The starting design is an antibody Fv set against a largely helical face of a bacterial (2Fe-2S) ferredoxin domain-containing protein. Every structure here is modelled, and every verdict on binding is a prediction from that model, not a measurement.

The target: MNRLKICTGRVCSDYGSAYLFDRAKAELAGSETALKVEPCACLGKCESAVNVRFESDKDPVDYSNVTGPGLAEILKNILKK

The starting heavy chain (HC) and light chain (LC), each numbered sequentially: VH: QVQLVQSGAEVKKPGSSVKVSCKASGGSINLLAISWVRQAPGQGLEWMGWIHSKLRLENYAQKFQGRVIITADESSNTAYMELNSLKSEDTAVYYCAKQVVVGISSDGGDSYYTLDIWGQGTMVTVSS VL: DIVLTQTPLSLPVSLGDQASISCRSSQSLDDSDGDSYLHWYLQKPGQSPKLLIYKNSERFSGVPDRFSGSGSGTDFTLKISRVEAEDLGVYFCSQGYGYLGITFGAGTKLELK

Folding the sequences together gives this model.
Amino acid sequence: MNRLKICTGRVCSDYGSAYLFDRAKAELAGSETALKVEPCACLGKCESAVNVRFESDKDPVDYSNVTGPGLAEILKNILKK
Amino acid sequence: QVQLVQSGAEVKKPGSSVKVSCKASGGSINLLAISWVRQAPGQGLEWMGWIHSKLRLENYAQKFQGRVIITADESSNTAYMELNSLKSEDTAVYYCAKQVVVGISSDGGDSYYTLDIWGQGTMVTVSS
Amino acid sequence: DIVLTQTPLSLPVSLGDQASISCRSSQSLDDSDGDSYLHWYLQKPGQSPKLLIYKNSERFSGVPDRFSGSGSGTDFTLKISRVEAEDLGVYFCSQGYGYLGITFGAGTKLELK
């Protein structure tokens, strides 16, 4: 199962990661796509908050400095089928 | 330590718009989520929407969708709420408040919020 | 929308009384860990609302211990063990969840007999 992990570590939470998490779930509501949105521990560099990871049967992809529009772009690319 | 100071009272005519400001101190508006709540005279509280400016995210209550625009300006450390097409029933005190996360569900549910610091309120009177 | 129903709408008291205010939610406010996300605000006359209790039972900074919150699921109670003059005003229960937004009860006015 594909997973989109949104960092809930202290720095990412201070930058509003909960709002990105809720937005991702809202954008996927009613979707047939097997994509699970999950919180995760700190993924690394705090200066690049908010950090997001996409996990699939391929190598993980990390995204940094994720905002609302950035999240929309990530989801669009993942859901491109 | 965060404080929110709002603009002064306004008297407006029906059909016009109002823009209320909410200046933050003790913190950067970019790192805050700001909610707007109104209270008609003698009535309860009604949530209007929120913004998180750094993330370029906002959410509006369905009742106000299409009439309310919530914005923020980092350089002035100020959030704004604009309400368009004013009617007499829009007469109310308008509050800004700092929205905080109090829980993230471990089972994949959404987050939980509350409003910890409130502005002093801005009276908007809509009359002809 | 999650609807919150407060009772009573008006609560006349004498100073020193115990006061109890009820809030009922249209759906459970519990998470899977057993935490309850019901909050209480106090609006004193002429003032903005102030956070009093969050997550059912957690007192906000500076709130005296005569205020306590309890309950779970859909039924919640705010208690004041000995009412003081500074406690007079309107009490609102509230919840906030994801993109559903924030809702409030209609308020309970705590006032002198």

The HC makes most of the contacts. CDR-H1 and CDR-H2 gather around the target's Tyr15, Gly16 and Tyr19, with CDR-H2 extending to Gly68 and Pro69. CDR-H3 reaches the target's Tyr19, Asp22 and Lys25, while LC Tyr99 rests against its Asp22 and Arg23.

## Round 1: HC 56

Does HC Arg56 to Tyr impair binding? No, predicted binding is left intact. This CDR-H2 arginine lies against the target's Pro69. Tyrosine keeps that contact and adds Thr67, with no clear benefit, so Arg56 stays.

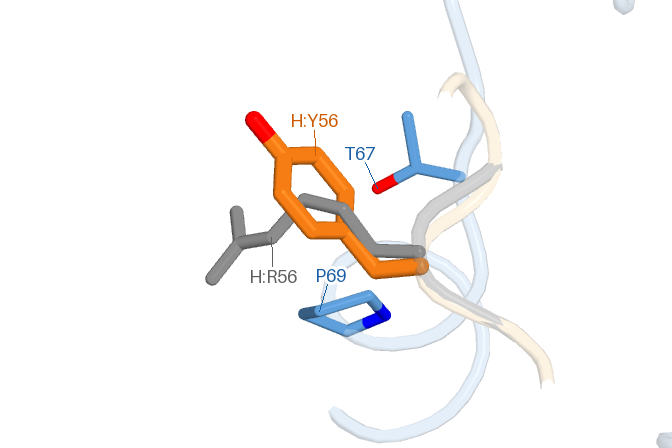
HC Arg56 to Tyr beside the target's Thr67 and Pro69, with the old side chain gray, the new one orange and target residues blue. Here and below, any dashes link polar atoms that lie close in one sampled model; the text follows the consensus of the predictions, so the two can differ.

## Round 2: HC 108 and 110

Would HC Gly108 to Thr with Asp110 to Glu bind better or worse than the best design so far? Better, the model predicts, and both CDR-H3 edits are carried forward. Thr108 keeps the backbone hydrogen bond to the target's Lys25. Glu110, still near the like-charged Asp22, now packs against Lys25 instead. LC Tyr99 gains the target's Ala26, while CDR-H3 loses Ala18. Longer reach or a stiffer loop might help, but neither edit can be credited alone.

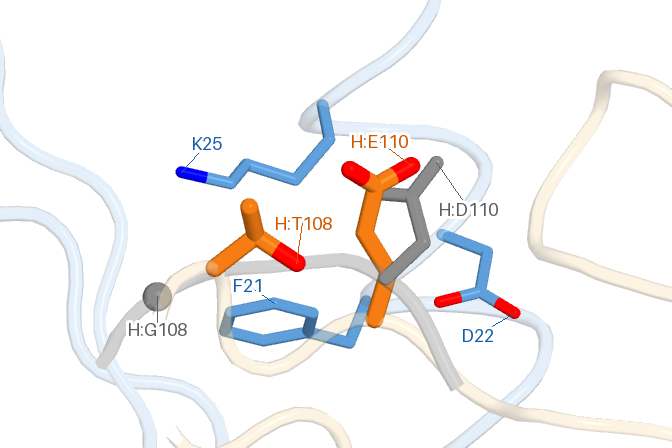
HC Gly108 to Thr and Asp110 to Glu, with the target's Phe21, Asp22 and Lys25.

## Round 3: HC 54 and 55

Do HC Lys54 to Phe and Leu55 to Tyr weaken the interaction? Yes, it is predicted to weaken, and both are dropped. Lys54 lies against the target's Tyr15, whereas phenylalanine only grazes Ser48 and Thr67. Tyr55 retains Gly16 and the backbone bond to Gly68, adding Ser17 and Val50. Losing the Tyr15 contact may outweigh those additions.

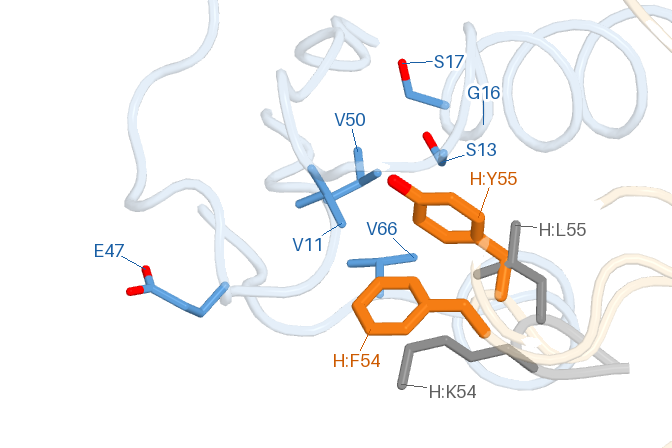
HC Lys54 to Phe and Leu55 to Tyr, near the target's Gly16, Ser17 and Val50.

## Round 4: HC 31

Does HC Leu31 to Phe impair binding? No, the prediction holds steady. Either hydrophobic side chain in this CDR-H1 position meets the target's Tyr15, and the ring finds no new partner. Leu31 remains.

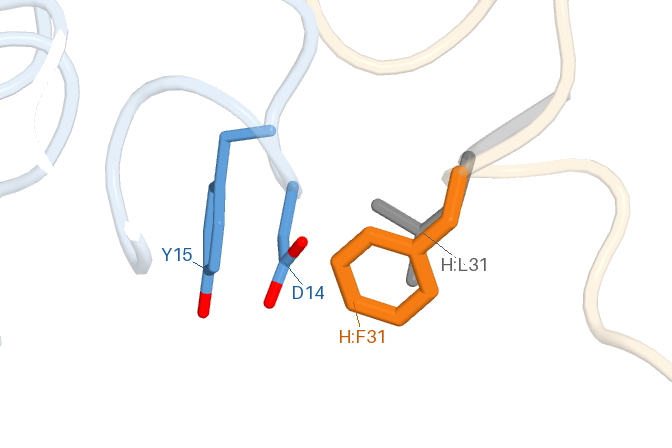
HC Leu31 to Phe, with the target's Asp14 and Tyr15.

## Round 5: HC 107

Would HC Asp107 to Ser bind better or worse? Neither; it is expected to bind about the same. This CDR-H3 position has no lasting target contact before or after, which probably explains why its charge matters little. Asp107 is kept.

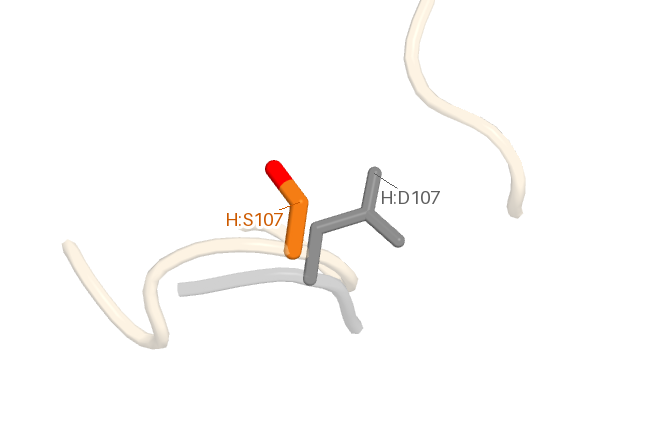
HC Asp107 to Ser, with no target residue near enough to draw.

## Round 6: HC 52

Does HC His52 to Leu weaken the interaction? No, the modelled interaction tightens, and this becomes the best design so far. Both residues touch the target's Gly16 and Tyr19, but nearby HC Leu55 now also reaches Tyr15 and Val50. A nonpolar side chain plausibly suits the glycine and aromatic ring better than polar histidine does, letting CDR-H2 settle closer.

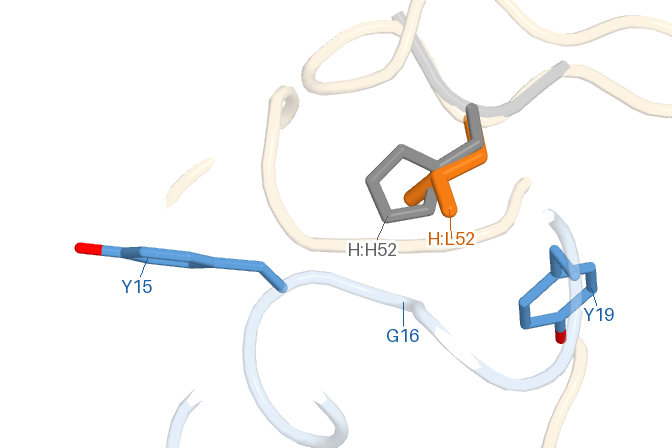
HC His52 to Leu, with the target's Tyr15, Gly16 and Tyr19.

## Round 7: HC 110 and 111

Do HC Glu110 to Asp and Ser111 to Gly impair binding? Yes, predicted binding suffers, so neither is kept. Asp110 gains a salt bridge to the target's Lys25, but glycine gives up serine's backbone and side-chain hydrogen bonds to Asp22. Contacts also shift elsewhere, with HC Leu31 and Leu55 leaving the target's Tyr15. The bridge seemingly cannot repay these losses.

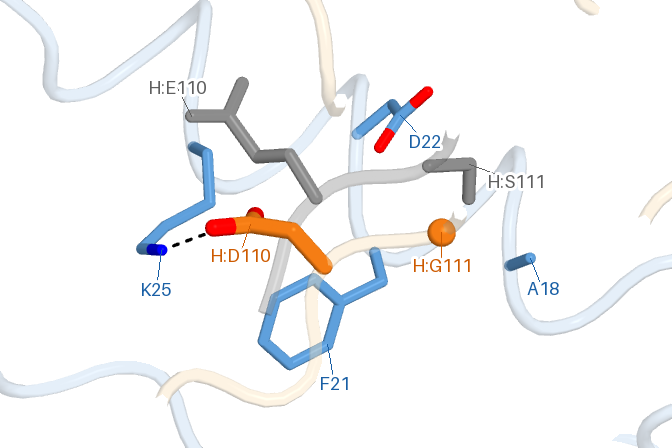
HC Glu110 to Asp and Ser111 to Gly, with the target's Ala18, Phe21, Asp22 and Lys25.

## Round 8: HC 105

Would HC Ser105 to Asp bind better or worse? About the same, by prediction. Neither residue holds a steady contact from this part of CDR-H3, so the added charge presumably has nothing to act on. Ser105 stays.

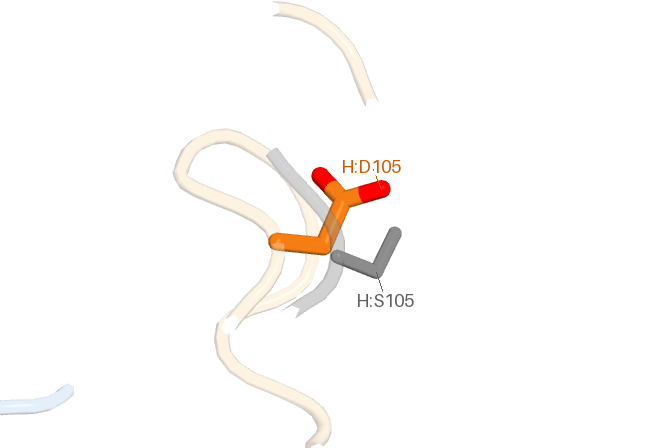
HC Ser105 to Asp, with no target residue within drawing range.

## Round 9: HC 50 and 55

Do HC Trp50 to Phe and Leu55 to Tyr weaken the interaction? Yes, the computed interaction is weaker, and the pair is set aside. Phe50 still meets the target's Tyr19, with a smaller ring. Tyr55 gains a hydrogen bond to Asp14 but leaves Tyr15, as do HC Leu31 and Lys54, and HC Leu52 loses the target's Gly16. Tyrosine may be too bulky here, though it is never tested alone.

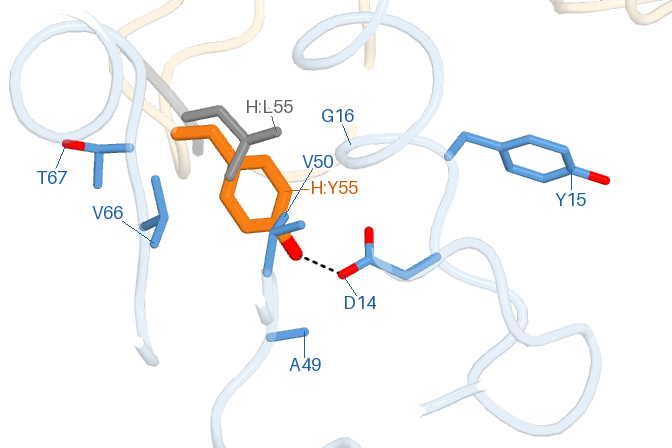
HC Leu55 to Tyr, among the target's Asp14, Tyr15, Gly16 and Val50.

## Round 10: HC 113

Does HC Tyr113 to Trp impair binding? No, modelled binding is about level. This CDR-H3 tyrosine packs against the target's Tyr19 and hydrogen-bonds to Asp22; tryptophan merely brushes Tyr19. A new hydrogen bond from HC Gln99 to that target tyrosine might compensate. Tyr113 is retained.

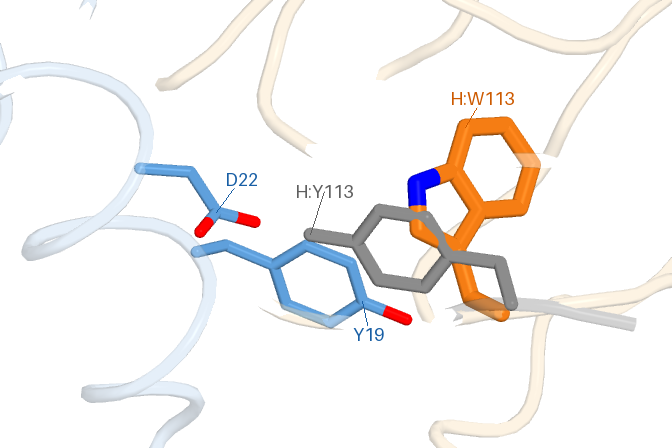
HC Tyr113 to Trp, with the target's Tyr19 and Asp22.

## Round 11: HC 57 and 110

Would HC Leu57 to Ile with Glu110 to Lys bind better or worse? Worse, according to the prediction, so both are discarded. Isoleucine keeps the target's Tyr19, Leu20 and Gly68 but loses Arg23. Lys110 removes the like-charge pairing with the target's Asp22, yet puts a positive charge against its Lys25. Either edit could be responsible.

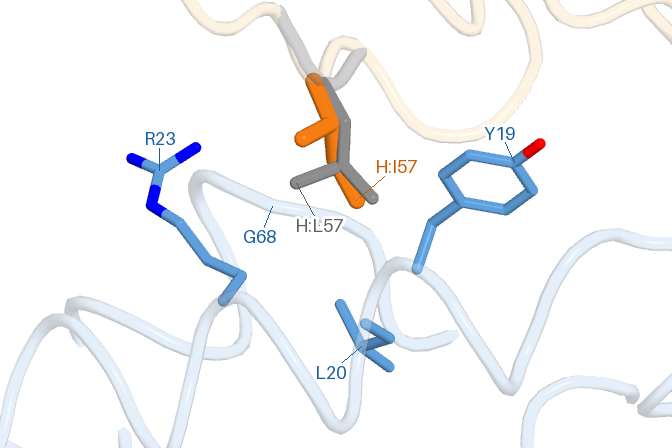
HC Leu57 to Ile, with the target's Tyr19, Leu20, Arg23 and Gly68.

## Round 12: HC 52 and 111

Do HC Leu52 to Lys and Ser111 to Thr weaken the interaction? Yes, the model expects a weaker hold, and neither goes forward. Lysine keeps the target's Tyr19 but loses Gly16, and HC Leu55 slips off Tyr15 and Val50. Threonine, despite its hydroxyl, trades the bonds to the target's Asp22 for contact with Ala18. Both disruptions are plausible causes.

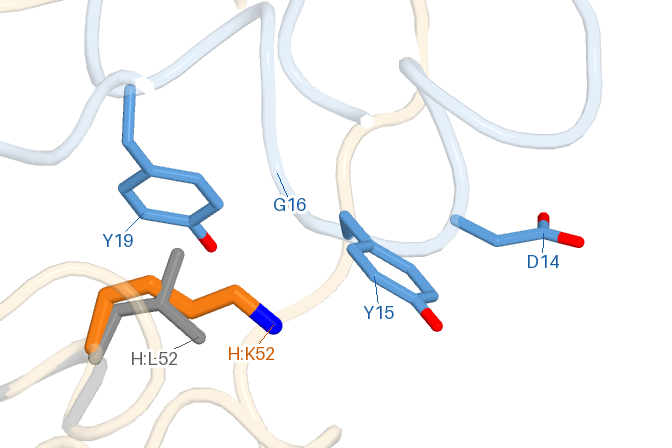
HC Leu52 to Lys, with the target's Asp14, Tyr15, Gly16 and Tyr19.

## Round 13: HC 31 and 55

Do HC Leu31 to Phe and Leu55 to Asp impair binding? Yes, predicted binding falls sharply, and the pair is rejected. Phe31 still touches the target's Tyr15. Asp55 preserves the backbone bond to Gly68 but loses all packing with Tyr15, Gly16 and Val50. Since Phe31 alone made little difference earlier, the likely cause is the short, charged aspartate on this largely nonpolar patch.

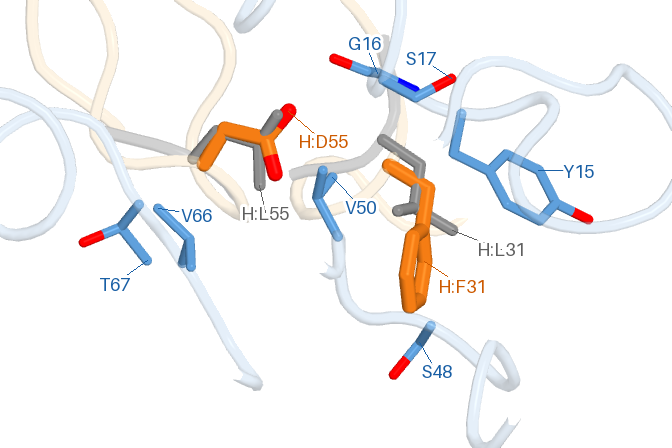
HC Leu31 to Phe and Leu55 to Asp, near the target's Tyr15, Gly16 and Val50.

## Round 14: HC 108 and 110

Would HC Thr108 to Gly with Glu110 to Asp bind better or worse? Worse, in the model, so Thr108 and Glu110 stay. Asp110 again forms a salt bridge with the target's Lys25, but Gly108 loses the backbone bond to it and only skims Phe21, Lys25 and Pro39. This reversal of round 2 supports the pair without separating its members.

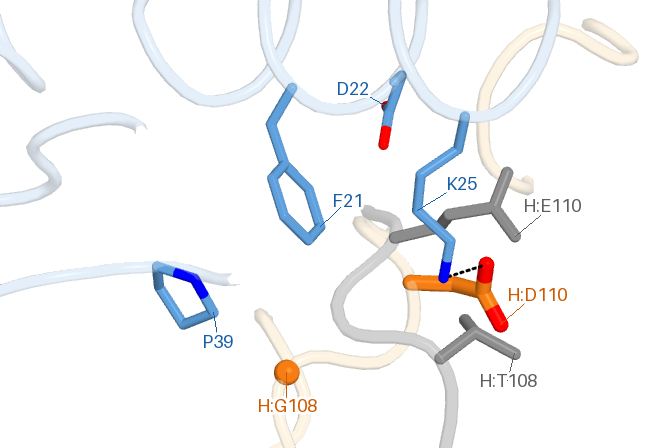
HC Thr108 to Gly and Glu110 to Asp, with the target's Phe21, Asp22, Lys25 and Pro39.

## Round 15: HC 57

Does HC Leu57 to Met weaken the interaction? No, it is predicted to be essentially unaffected. Flexible, hydrophobic methionine covers the same target residues: Tyr19, Leu20, Arg23 and Gly68. Neighbouring CDR-H2 residues gain contacts with the target's Leu20 and Thr67, to no evident advantage, so Leu57 remains.

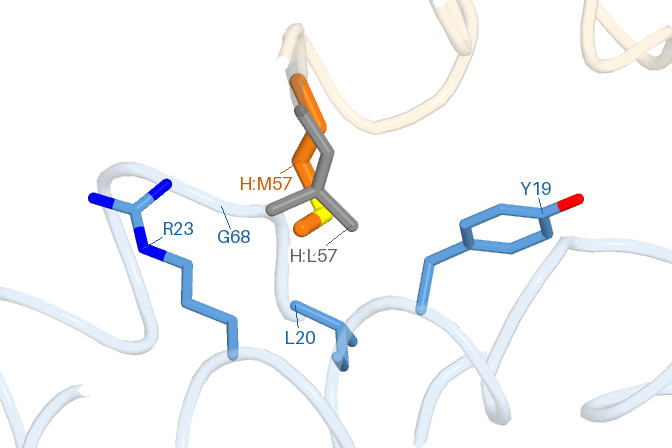
HC Leu57 to Met, with the target's Tyr19, Leu20, Arg23 and Gly68.

## Round 16: HC 113

Does HC Tyr113 to Leu impair binding? No, expected binding barely moves, and Tyr113 stays. Leucine packs against the target's Tyr19 but cannot hydrogen-bond to Asp22. As with tryptophan, that bond appears dispensable.

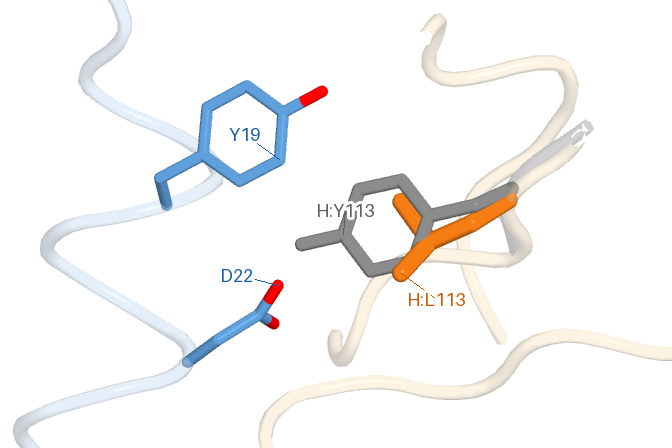
HC Tyr113 to Leu, with the target's Tyr19 and Asp22.

## What the target asks of a binder

The best design overall carries HC His52 to Leu, Gly108 to Thr and Asp110 to Glu. It is predicted to bind better than the start, with moderate confidence in the modelled interface.

Its sequence: VH: QVQLVQSGAEVKKPGSSVKVSCKASGGSINLLAISWVRQAPGQGLEWMGWILSKLRLENYAQKFQGRVIITADESSNTAYMELNSLKSEDTAVYYCAKQVVVGISSDTGESYYTLDIWGQGTMVTVSS VL: DIVLTQTPLSLPVSLGDQASISCRSSQSLDDSDGDSYLHWYLQKPGQSPKLLIYKNSERFSGVPDRFSGSGSGTDFTLKISRVEAEDLGVYFCSQGYGYLGITFGAGTKLELK

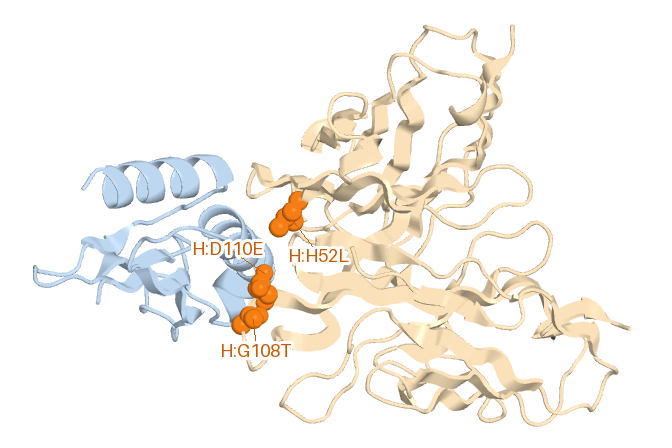
The final complex, target pale blue and binder pale orange, with side chains that differ from the start as orange spheres.

The predictions favor nonpolar cover over the target's Tyr15, Gly16, Tyr19 and Val50, with leucine at HC 52 and 55, flanked by Trp50 and Lys54. HC 31 accepts leucine or phenylalanine, and HC 57 leucine or methionine. At the target's Asp22 and Lys25, they favor hydrogen bonds from HC Ser111 and the Thr108 backbone, alongside Glu110. HC 56, 105, 107 and 113 tolerate the substitutions tried.

Though the evidence comes from paired edits, the predictions argue most strongly against aspartate at HC 55, and also against tyrosine there, lysine at HC 52 or 110, and replacing Ser111. They do not favor gaining a salt bridge or hydrogen bond at the expense of the contacts around the target's Tyr15, Asp22 and Lys25.